Side-chain swaps in a minibinder against a Lachnospiraceae response regulatory protein

The surface we want to cover is made mostly of strands and the loops beside them, with a little helix from near the start of the chain. It mixes hydrophobic side chains with polar and charged ones, and it belongs to a response regulatory domain-containing protein from Lachnospiraceae.

Here is the target, which may be a single domain of that protein: MNSDLSDSIAEKTVSCLLIDDRQDKNWLVEVLKLFLYEEKEIELGCLNNEIDAINLAFDLGFRLIEIKPSLTRLKGTTKMLDLRKIMSSKEDSLFPFFFINIDDGIIADQYCGELLIYKKEKFDLITDILKRNNVKFHY

And here is our starting minibinder, 67 residues long: SRRRLVFDLLFNGVTGGPNADELMQRLREAVFAGDEDDIVETLREIADEIEDQQPELAEEIRRDASQ

Folding the sequences together gives this model.
């Protein structure tokens, strides 16, 4: 495994927030809205066997960029990420995808339970949202 | 952590050993099912499969699987 990729990701992120309570979805809607008013590229990642999630990404207008051995990567823009459609997923998940990456802004990594924040000026806004919604987290 | 390791394995894939593709498929299915015991067992088998070619990664996998 090449550690240079892992180091590069760590160097770029302003903060990594570990979300301890993932059951309430309202906080994530508020967090993502901080980034959706700007036109930015979005990458969605899905496990290759998450067929419903992949189909939803295509229905939203995302296009396939790569099928890796375990992951399917799709690309689109902030206007394509319809929060109403993605927040109606299964009760025990925040959204149907494995991760949502809003370029130069934030990665919401559902599997690791992490928010990787690249915009320093949004960090306090995000932690305030988490606190207002009684979401337990740590750095 | 174990989940960050699993994410990295799924994202990057692994090379080594004749059964690597099948083991990665099992890991993907275990992750989809949320079966933590199956994830741990599959990680240990991946470590065994790649040990000759990537001994440092195999040791990392074994260490994180035991958490």
């Amino acid at each position: 495994m090449n550690s240079d990729l892992s180091d590069s990701i760590a160097e770029k992120t302003v903060s990594c927030l570990l979300i301890d309570d993932r059951q309430d979805k309202n906080w994530l809607v508020e967090v993502l809205k901080l980034f959706l008013y700007e036109e930015k590229e979005i990458e969605l990642g899905c496990l290759n066997n998450e067929i419903d999630a992949i189909n939803l990404a295509f229905d939203l207008g995302f296009r396939l960029i790569e099928i890796k051995p375990s992951l399917t990567r799709l690309k689109g823009t902030t206007k394509m990420l319809d929060l109403r459609k993605i927040m109606s997923s299964k009760e025990d998940s925040l959204f149907p995808f494995f991760f949502i990456n809003i370029d130069d802004g934030i990665i919401a990594d559902q599997y690791c339970g992490e928010l990787l924040i690249y915009k320093k000026e949004k960090f306090d806004l995000i932690t305030d949202i988490l606190k207002r919604n009684n979401v337990k987290f740590h750095y | 952590s174990r989940r960050r390791l699993v994410f990295d394995l799924l994202f990057n894939g692994v090379t080594g050993g004749p059964n690597a593709d099948e083991l990665m498929q099992r890991l993907r299915e275990a992750v989809f099912a949320g079966d933590e015991d199956d994830i741990v067992e599959t990680l240990r088998e991946i470590a065994d499969e790649i040990e000759d070619q990537q001994p440092e990664l195999a040791e990392e996998i074994r260490r994180d699987a035991s958490q």

Every structure we discuss is a computer prediction, and every outcome is calculated from the modelled interface rather than measured. Each mutant carries one or more swaps in the binder and is compared with the design it is made from, the best so far, which we call the baseline.

Rank F7L+F32R against the starting design: which should bind more strongly? The start does, in the prediction. Neither can be placed reliably on the target, so contacts cannot tell us why. We can only note that the binder's first and second helices each give up an aromatic ring.

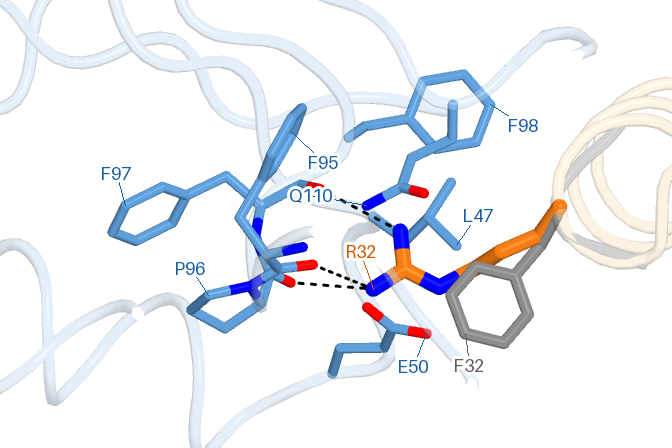
F32R near target Leu47, Glu50 and Phe98, with the old binder laid onto the new pose; in close-ups the old side chain is gray, the new one orange and target residues blue. In every panel, a dashed line is a polar contact in that particular model; only those that persist from model to model count as bonds in the text.

Is the effect of F11E on affinity positive, negative or null? Negative, as computed. A hydrophobic ring on the first helix becomes a carboxylate, which is generally costly to bury, but again we have no dependable structure to consult.

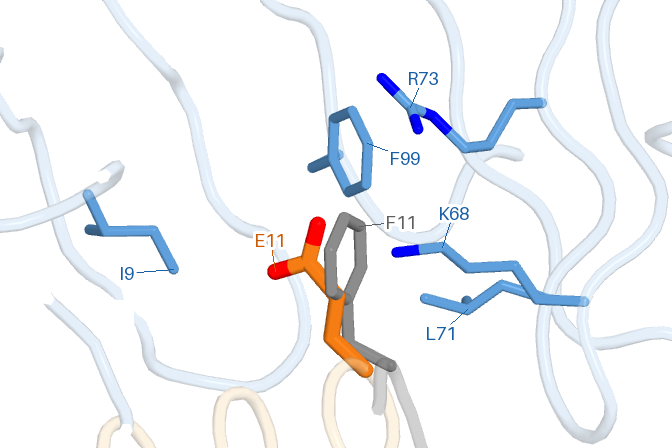
F11E with target Lys68, Leu71, Arg73 and Phe99.

If you tried Q25A+E29D, what would you anticipate? The prediction is a large improvement, and this mutant becomes the baseline. The binder now has a well-defined position. On its second helix, Ala25 grazes target Ser70 and Asp29 hydrogen-bonds to target Asn49. Both side chains are shorter than before, which may let the helix settle against these loops, though we cannot divide the credit.

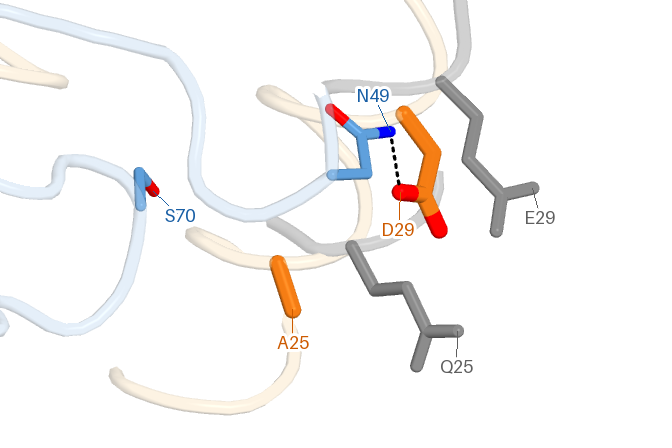
Q25A+E29D with target Asn49 and Ser70.

What does L10P do to binding? It greatly weakens it in the model. Leu10, on the first helix, rests against target Ser70, Leu71 and Phe98, and with proline the binder's placement becomes uncertain. Proline lacks both leucine's reach and the backbone NH that a helix uses, so packing and helix probably suffer together.

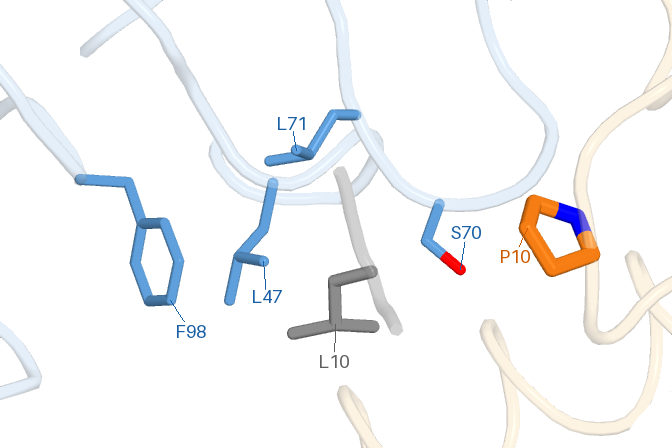
L10P laid onto the earlier design's pose, beside target Ser70, Leu71 and Phe98.

Where does R4K+R28M land relative to the baseline? About on par in predicted binding, so we keep the baseline. On the first helix, Arg4 forms salt bridges with target Asp109 and Glu114 and touches Cys112, while lysine retains only the Glu114 bridge. On the second, methionine meets target Leu47, Asn48, Asn49 and Ser70 just as Arg28 does. Unless the swaps offset each other, the charge at 28 seems dispensable.

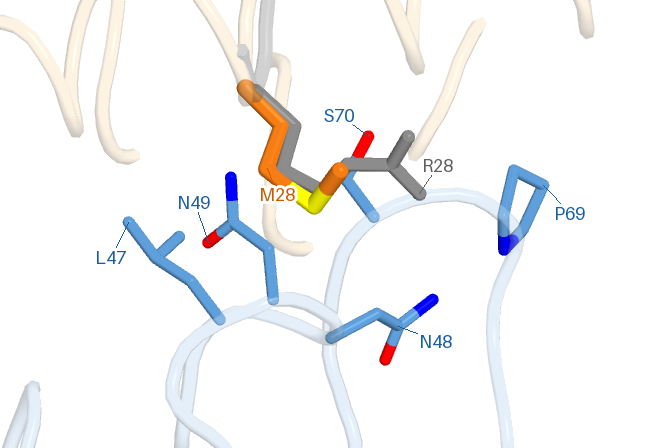
R28M with target Leu47, Asn48, Asn49 and Ser70.

With V6I+F7L, is binding tightened or loosened? Much loosened, by the look of the prediction. In the baseline's first helix, Val6 lies against target Tyr111, and Phe7 sits among target Phe98, Phe99, Asp109 and Cys112. The mutant finds no settled position. Leucine may fill that aromatic site poorly, but the bulkier isoleucine could also contribute.

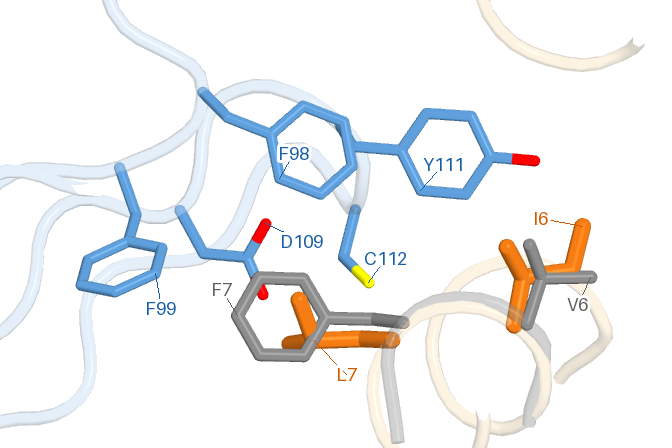
V6I+F7L laid onto the earlier design's pose, near target Phe98, Phe99 and Tyr111.

Which binds more strongly, V6I+A25E+F32K or the baseline? The baseline, by a wide computed margin. Besides altering Val6 next to target Tyr111, the mutant puts a longer, charged side chain beside target Ser70 and removes the Phe32 ring from target Leu47, Asn49 and Glu50. Its placement is unreliable, and any of these swaps could be responsible.

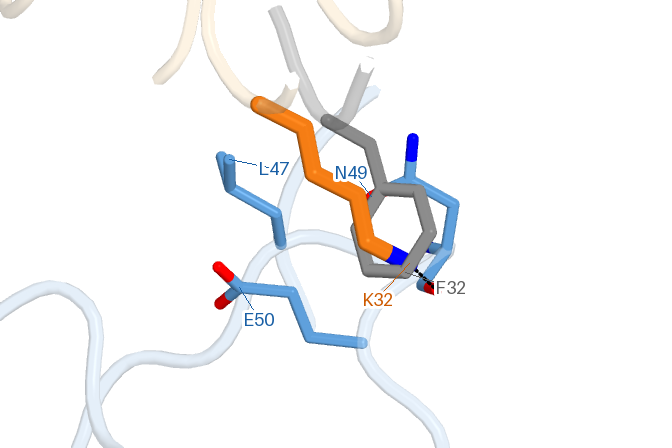
F32K with target Leu47, Asn49 and Glu50.

Does R28G have a positive, negative or null effect? Positive for predicted affinity, and we carry it forward. Where arginine lies across target Leu47, Asn48, Asn49 and Ser70, glycine only brushes Leu47 and Ser70. But look at the neighbors: binder Met24 and Ala25 now reach target Pro69, and binder Val31 reaches target Leu47, although binder Leu10 loses its packing against target Ser70. Removing bulk seems to let the second helix sit closer, outweighing glycine's usual cost in a helix.

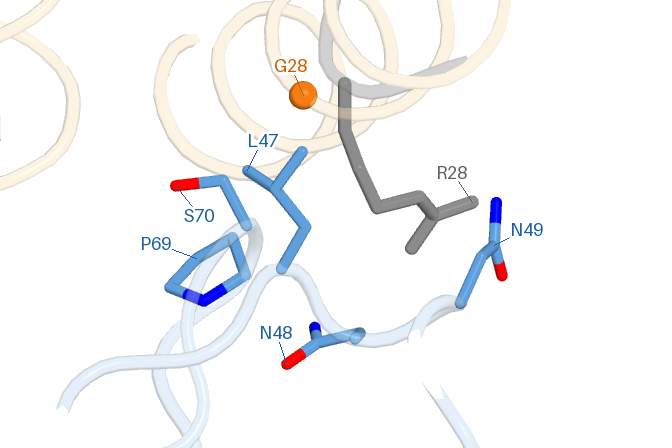
R28G with target Leu47, Asn49, Pro69 and Ser70.

What would you expect from R3V+R4F+D21I? A steep decline is predicted. In the baseline, Arg3 leans on target Tyr111 and hydrogen-bonds to its backbone, Arg4 pairs with target Asp109 and Glu114, and Asp21 touches target Pro69. The mutant cannot be positioned with confidence. Hydrophobic side chains cannot replace the arginines' polar bonds, a plausible cause, though D21I may share the blame.

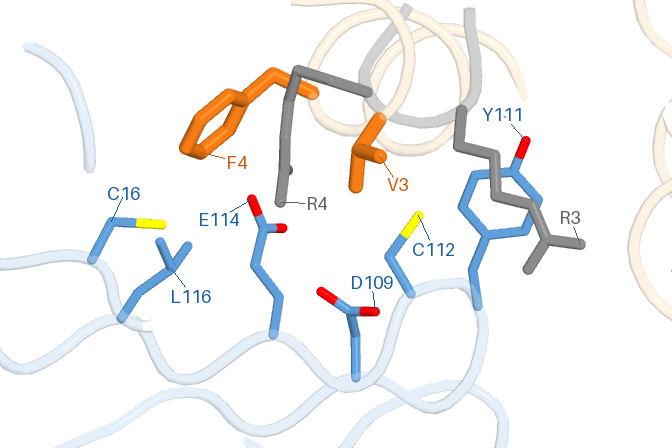
R3V+R4F with target Asp109, Tyr111, Cys112 and Glu114.

What does R3Y+F7L do? It sharply weakens modelled binding. Tyr3 still lies against target Tyr111 but makes no hydrogen bond to its backbone, and Leu7 falls short of target Phe99. Binder Arg4, though unchanged, loses its bridge to target Asp109 and its contact with Cys112. These neighbors on the first helix appear to depend on one another.

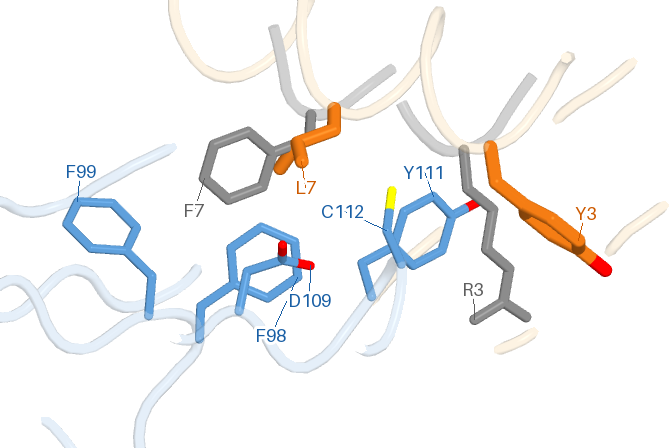
R3Y+F7L with target Phe98, Phe99, Asp109 and Tyr111.

Does F7L+F11R+N19V land above the baseline, below it or level? Below, according to the calculation. Leu7 again misses target Phe99, while Arg11 touches that ring as Phe11 does. Binder Arg4 loses its bridge to target Asp109, and binder Leu10 parts from target Leu71. Position 19, in a binder loop, makes no lasting contact either way, so suspicion falls mainly on the helix swaps.

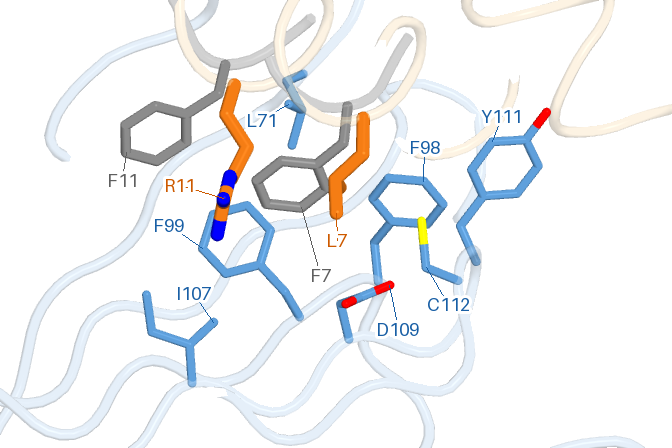
F7L+F11R with target Leu71, Phe98, Phe99 and Asp109.

Does F7W+F11Y+F32Y tighten binding or loosen it? It tightens it in the model, giving us a new baseline. Trp7 keeps the contacts of Phe7, adds target Leu5 and Tyr111, and hydrogen-bonds to Asp109. Where Phe11 meets only target Phe99, Tyr11 also reaches target Leu5, Glu43, Leu71 and Arg73, with hydrogen bonds to Glu43 and Arg73 and a backbone hydrogen bond to Lys68. Tyr32 keeps the partners of Phe32. Rings bearing a polar group seem to suit a hydrophobic patch edged with charges, though no swap is tested alone.

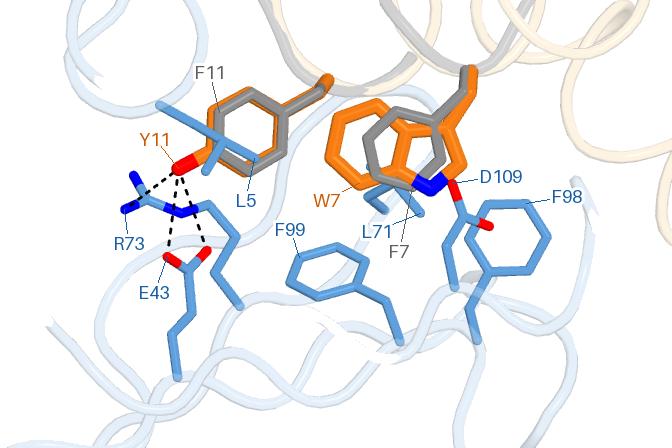
F7W+F11Y with target Leu5, Glu43, Arg73, Phe99 and Asp109.

Set Y11E+Y32Q against this baseline: which is stronger? The baseline is predicted to be far stronger. Glu11 keeps the backbone bond to target Lys68 but gives up the tyrosine's packing and side-chain hydrogen bonds, and it brings a negative charge close to target Glu43. Gln32 loses touch with target Glu50. Elsewhere, binder Ala25 leaves target Pro69, and binder Arg3 approaches the like charge of target Arg22.

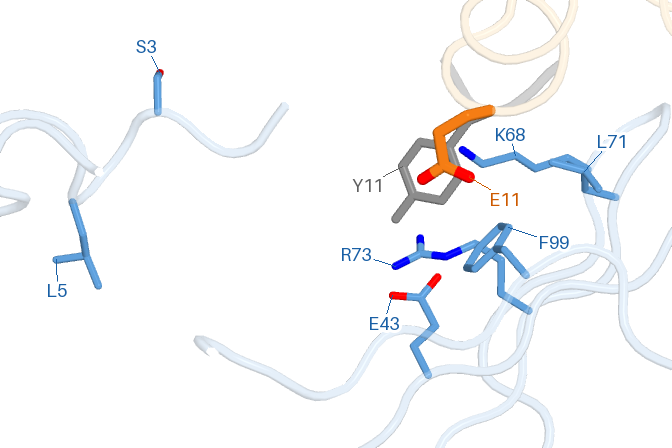
Y11E, from Y11E+Y32Q, with target Glu43, Lys68 and Arg73.

Is Y11E by itself positive, negative or null? Its computed effect is negative. This time Glu11 forms a salt bridge with target Lys68 as well as the backbone bond, yet that apparently cannot repay the loss of the ring and its hydroxyl. The drop is smaller than for the double mutant, suggesting that Y32Q adds a cost there.

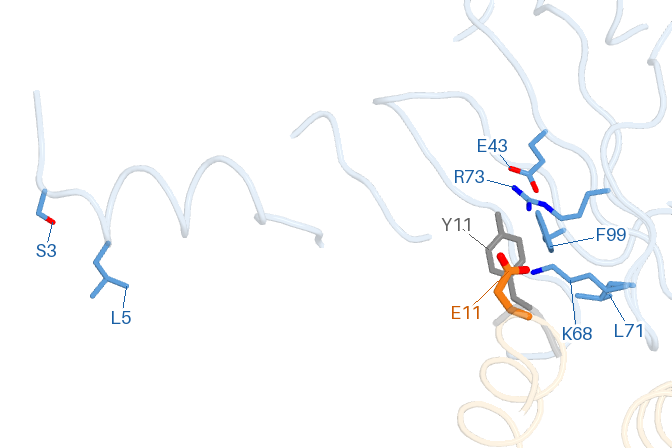
Y11E alone, with target Glu43, Lys68, Arg73 and Phe99.

Suppose you try R3V+D21Y+L57F: what do you anticipate? The model gives a decline. Val3 still contacts target Tyr111 and Cys112 but cannot supply arginine's hydrogen bond. Tyr21 meets target Pro69, as Asp21 does. On the fourth helix, Phe57 loses leucine's contact with target Met1, and binder Val31 also slips off target Leu47. We cannot say which loss matters most.

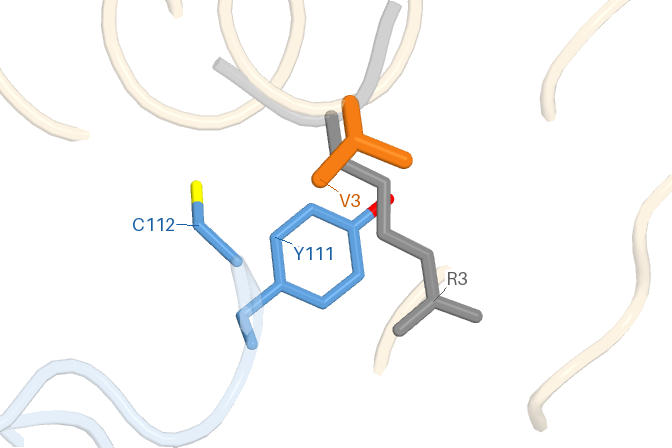
R3V with target Tyr111 and Cys112.

What happens to binding with W7L+N12I+V31F? It is predicted to weaken greatly. Leu7 loses target Leu5, Phe99 and Asp109, hydrogen bond included, and Phe31, despite its size, loses valine's contact with target Phe98. Ile12 trades asparagine's glancing contacts for packing against target Asp4 and a backbone bond to Lys68. Binder Val6 and Leu10 shed packing too, and Tyr11 loses its hydrogen bond to target Glu43, so the first helix looks broadly disturbed.

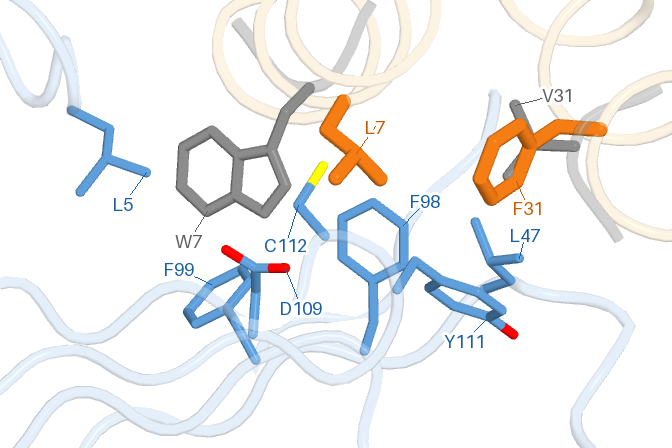
W7L+V31F with target Leu47, Phe98, Phe99 and Tyr111.

Where would you place R4V+G13W+Q54Y relative to the baseline? The calculation puts it far below. Valine cannot form Arg4's bridges to target Asp109 and Glu114. The other swaps fall in binder loops, where Gly13 has no regular partner and Gln54 just skims target Met1. Lost charge pairing is a reasonable guess, but replacing glycine could also strain its loop, and the mutant gives no trustworthy complex to inspect.

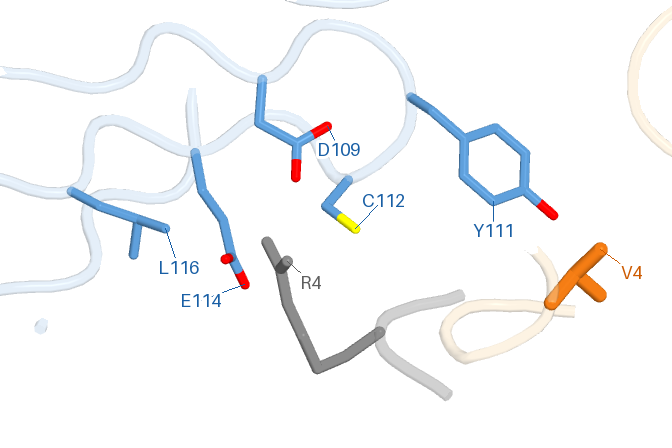
R4V laid onto the earlier design's pose, near target Asp109, Cys112 and Glu114.

With W7Y+D21T+L57P, is the hold tighter or looser? Much looser, as modelled. Of tryptophan's partners, Tyr7 retains only target Asp109 and Cys112, without the hydrogen bond. Thr21 and Pro57 lose the contacts with target Pro69 and Met1 respectively, and the binder shifts on the surface. Proline may disrupt the fourth helix, so we cannot blame the smaller ring alone.

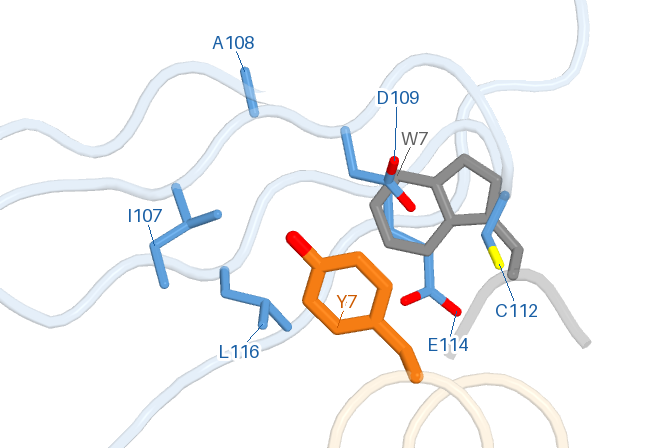
W7Y near target Asp109, Cys112 and Glu114, with the old binder laid onto the new pose.

The best design overall therefore carries F7W+F11Y+Q25A+R28G+E29D+F32Y. It has a confidently modelled interface and is predicted to bind far better than the start.

Its sequence is: SRRRLVWDLLYNGVTGGPNADELMARLGDAVYAGDEDDIVETLREIADEIEDQQPELAEEIRRDASQ

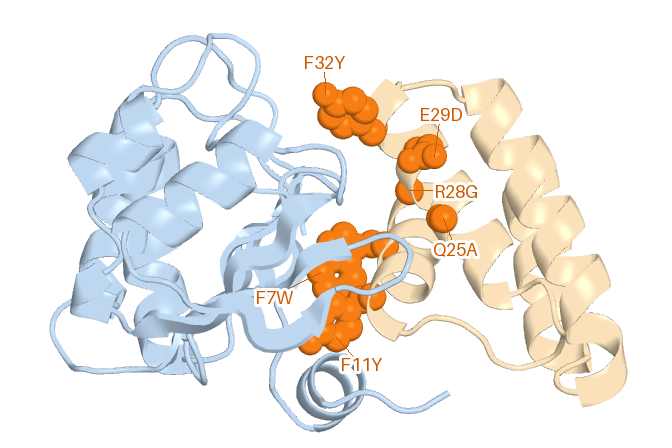
The whole final complex, with the target pale blue, the binder pale orange and side chains that differ from the start as orange spheres.

So what does this target want from a binder? On the first helix, the predictions favor aromatic side chains that can also hydrogen-bond: Trp7 against target Phe98, Phe99 and Asp109, and Tyr11 reaching target Glu43 and Arg73. Val6 and Leu10 supply hydrophobic packing beside them. The predictions also favor Arg3 by the backbone of target Tyr111, and a positive charge at binder position 4 facing target Asp109 and Glu114, where lysine appears tolerable.

On the second helix, they favor small residues at 25 and 28 near target Pro69 and Ser70, Asp29 bonded to target Asn49, and Val31 and an aromatic ring at 32 over target Leu47. They argue against proline at binder position 10 and glutamate at 11, each tested alone. Leucine at 7, hydrophobic replacements at 3 and 4, and loss of the ring at 32 also look best avoided, with the caution that we see them only alongside other swaps.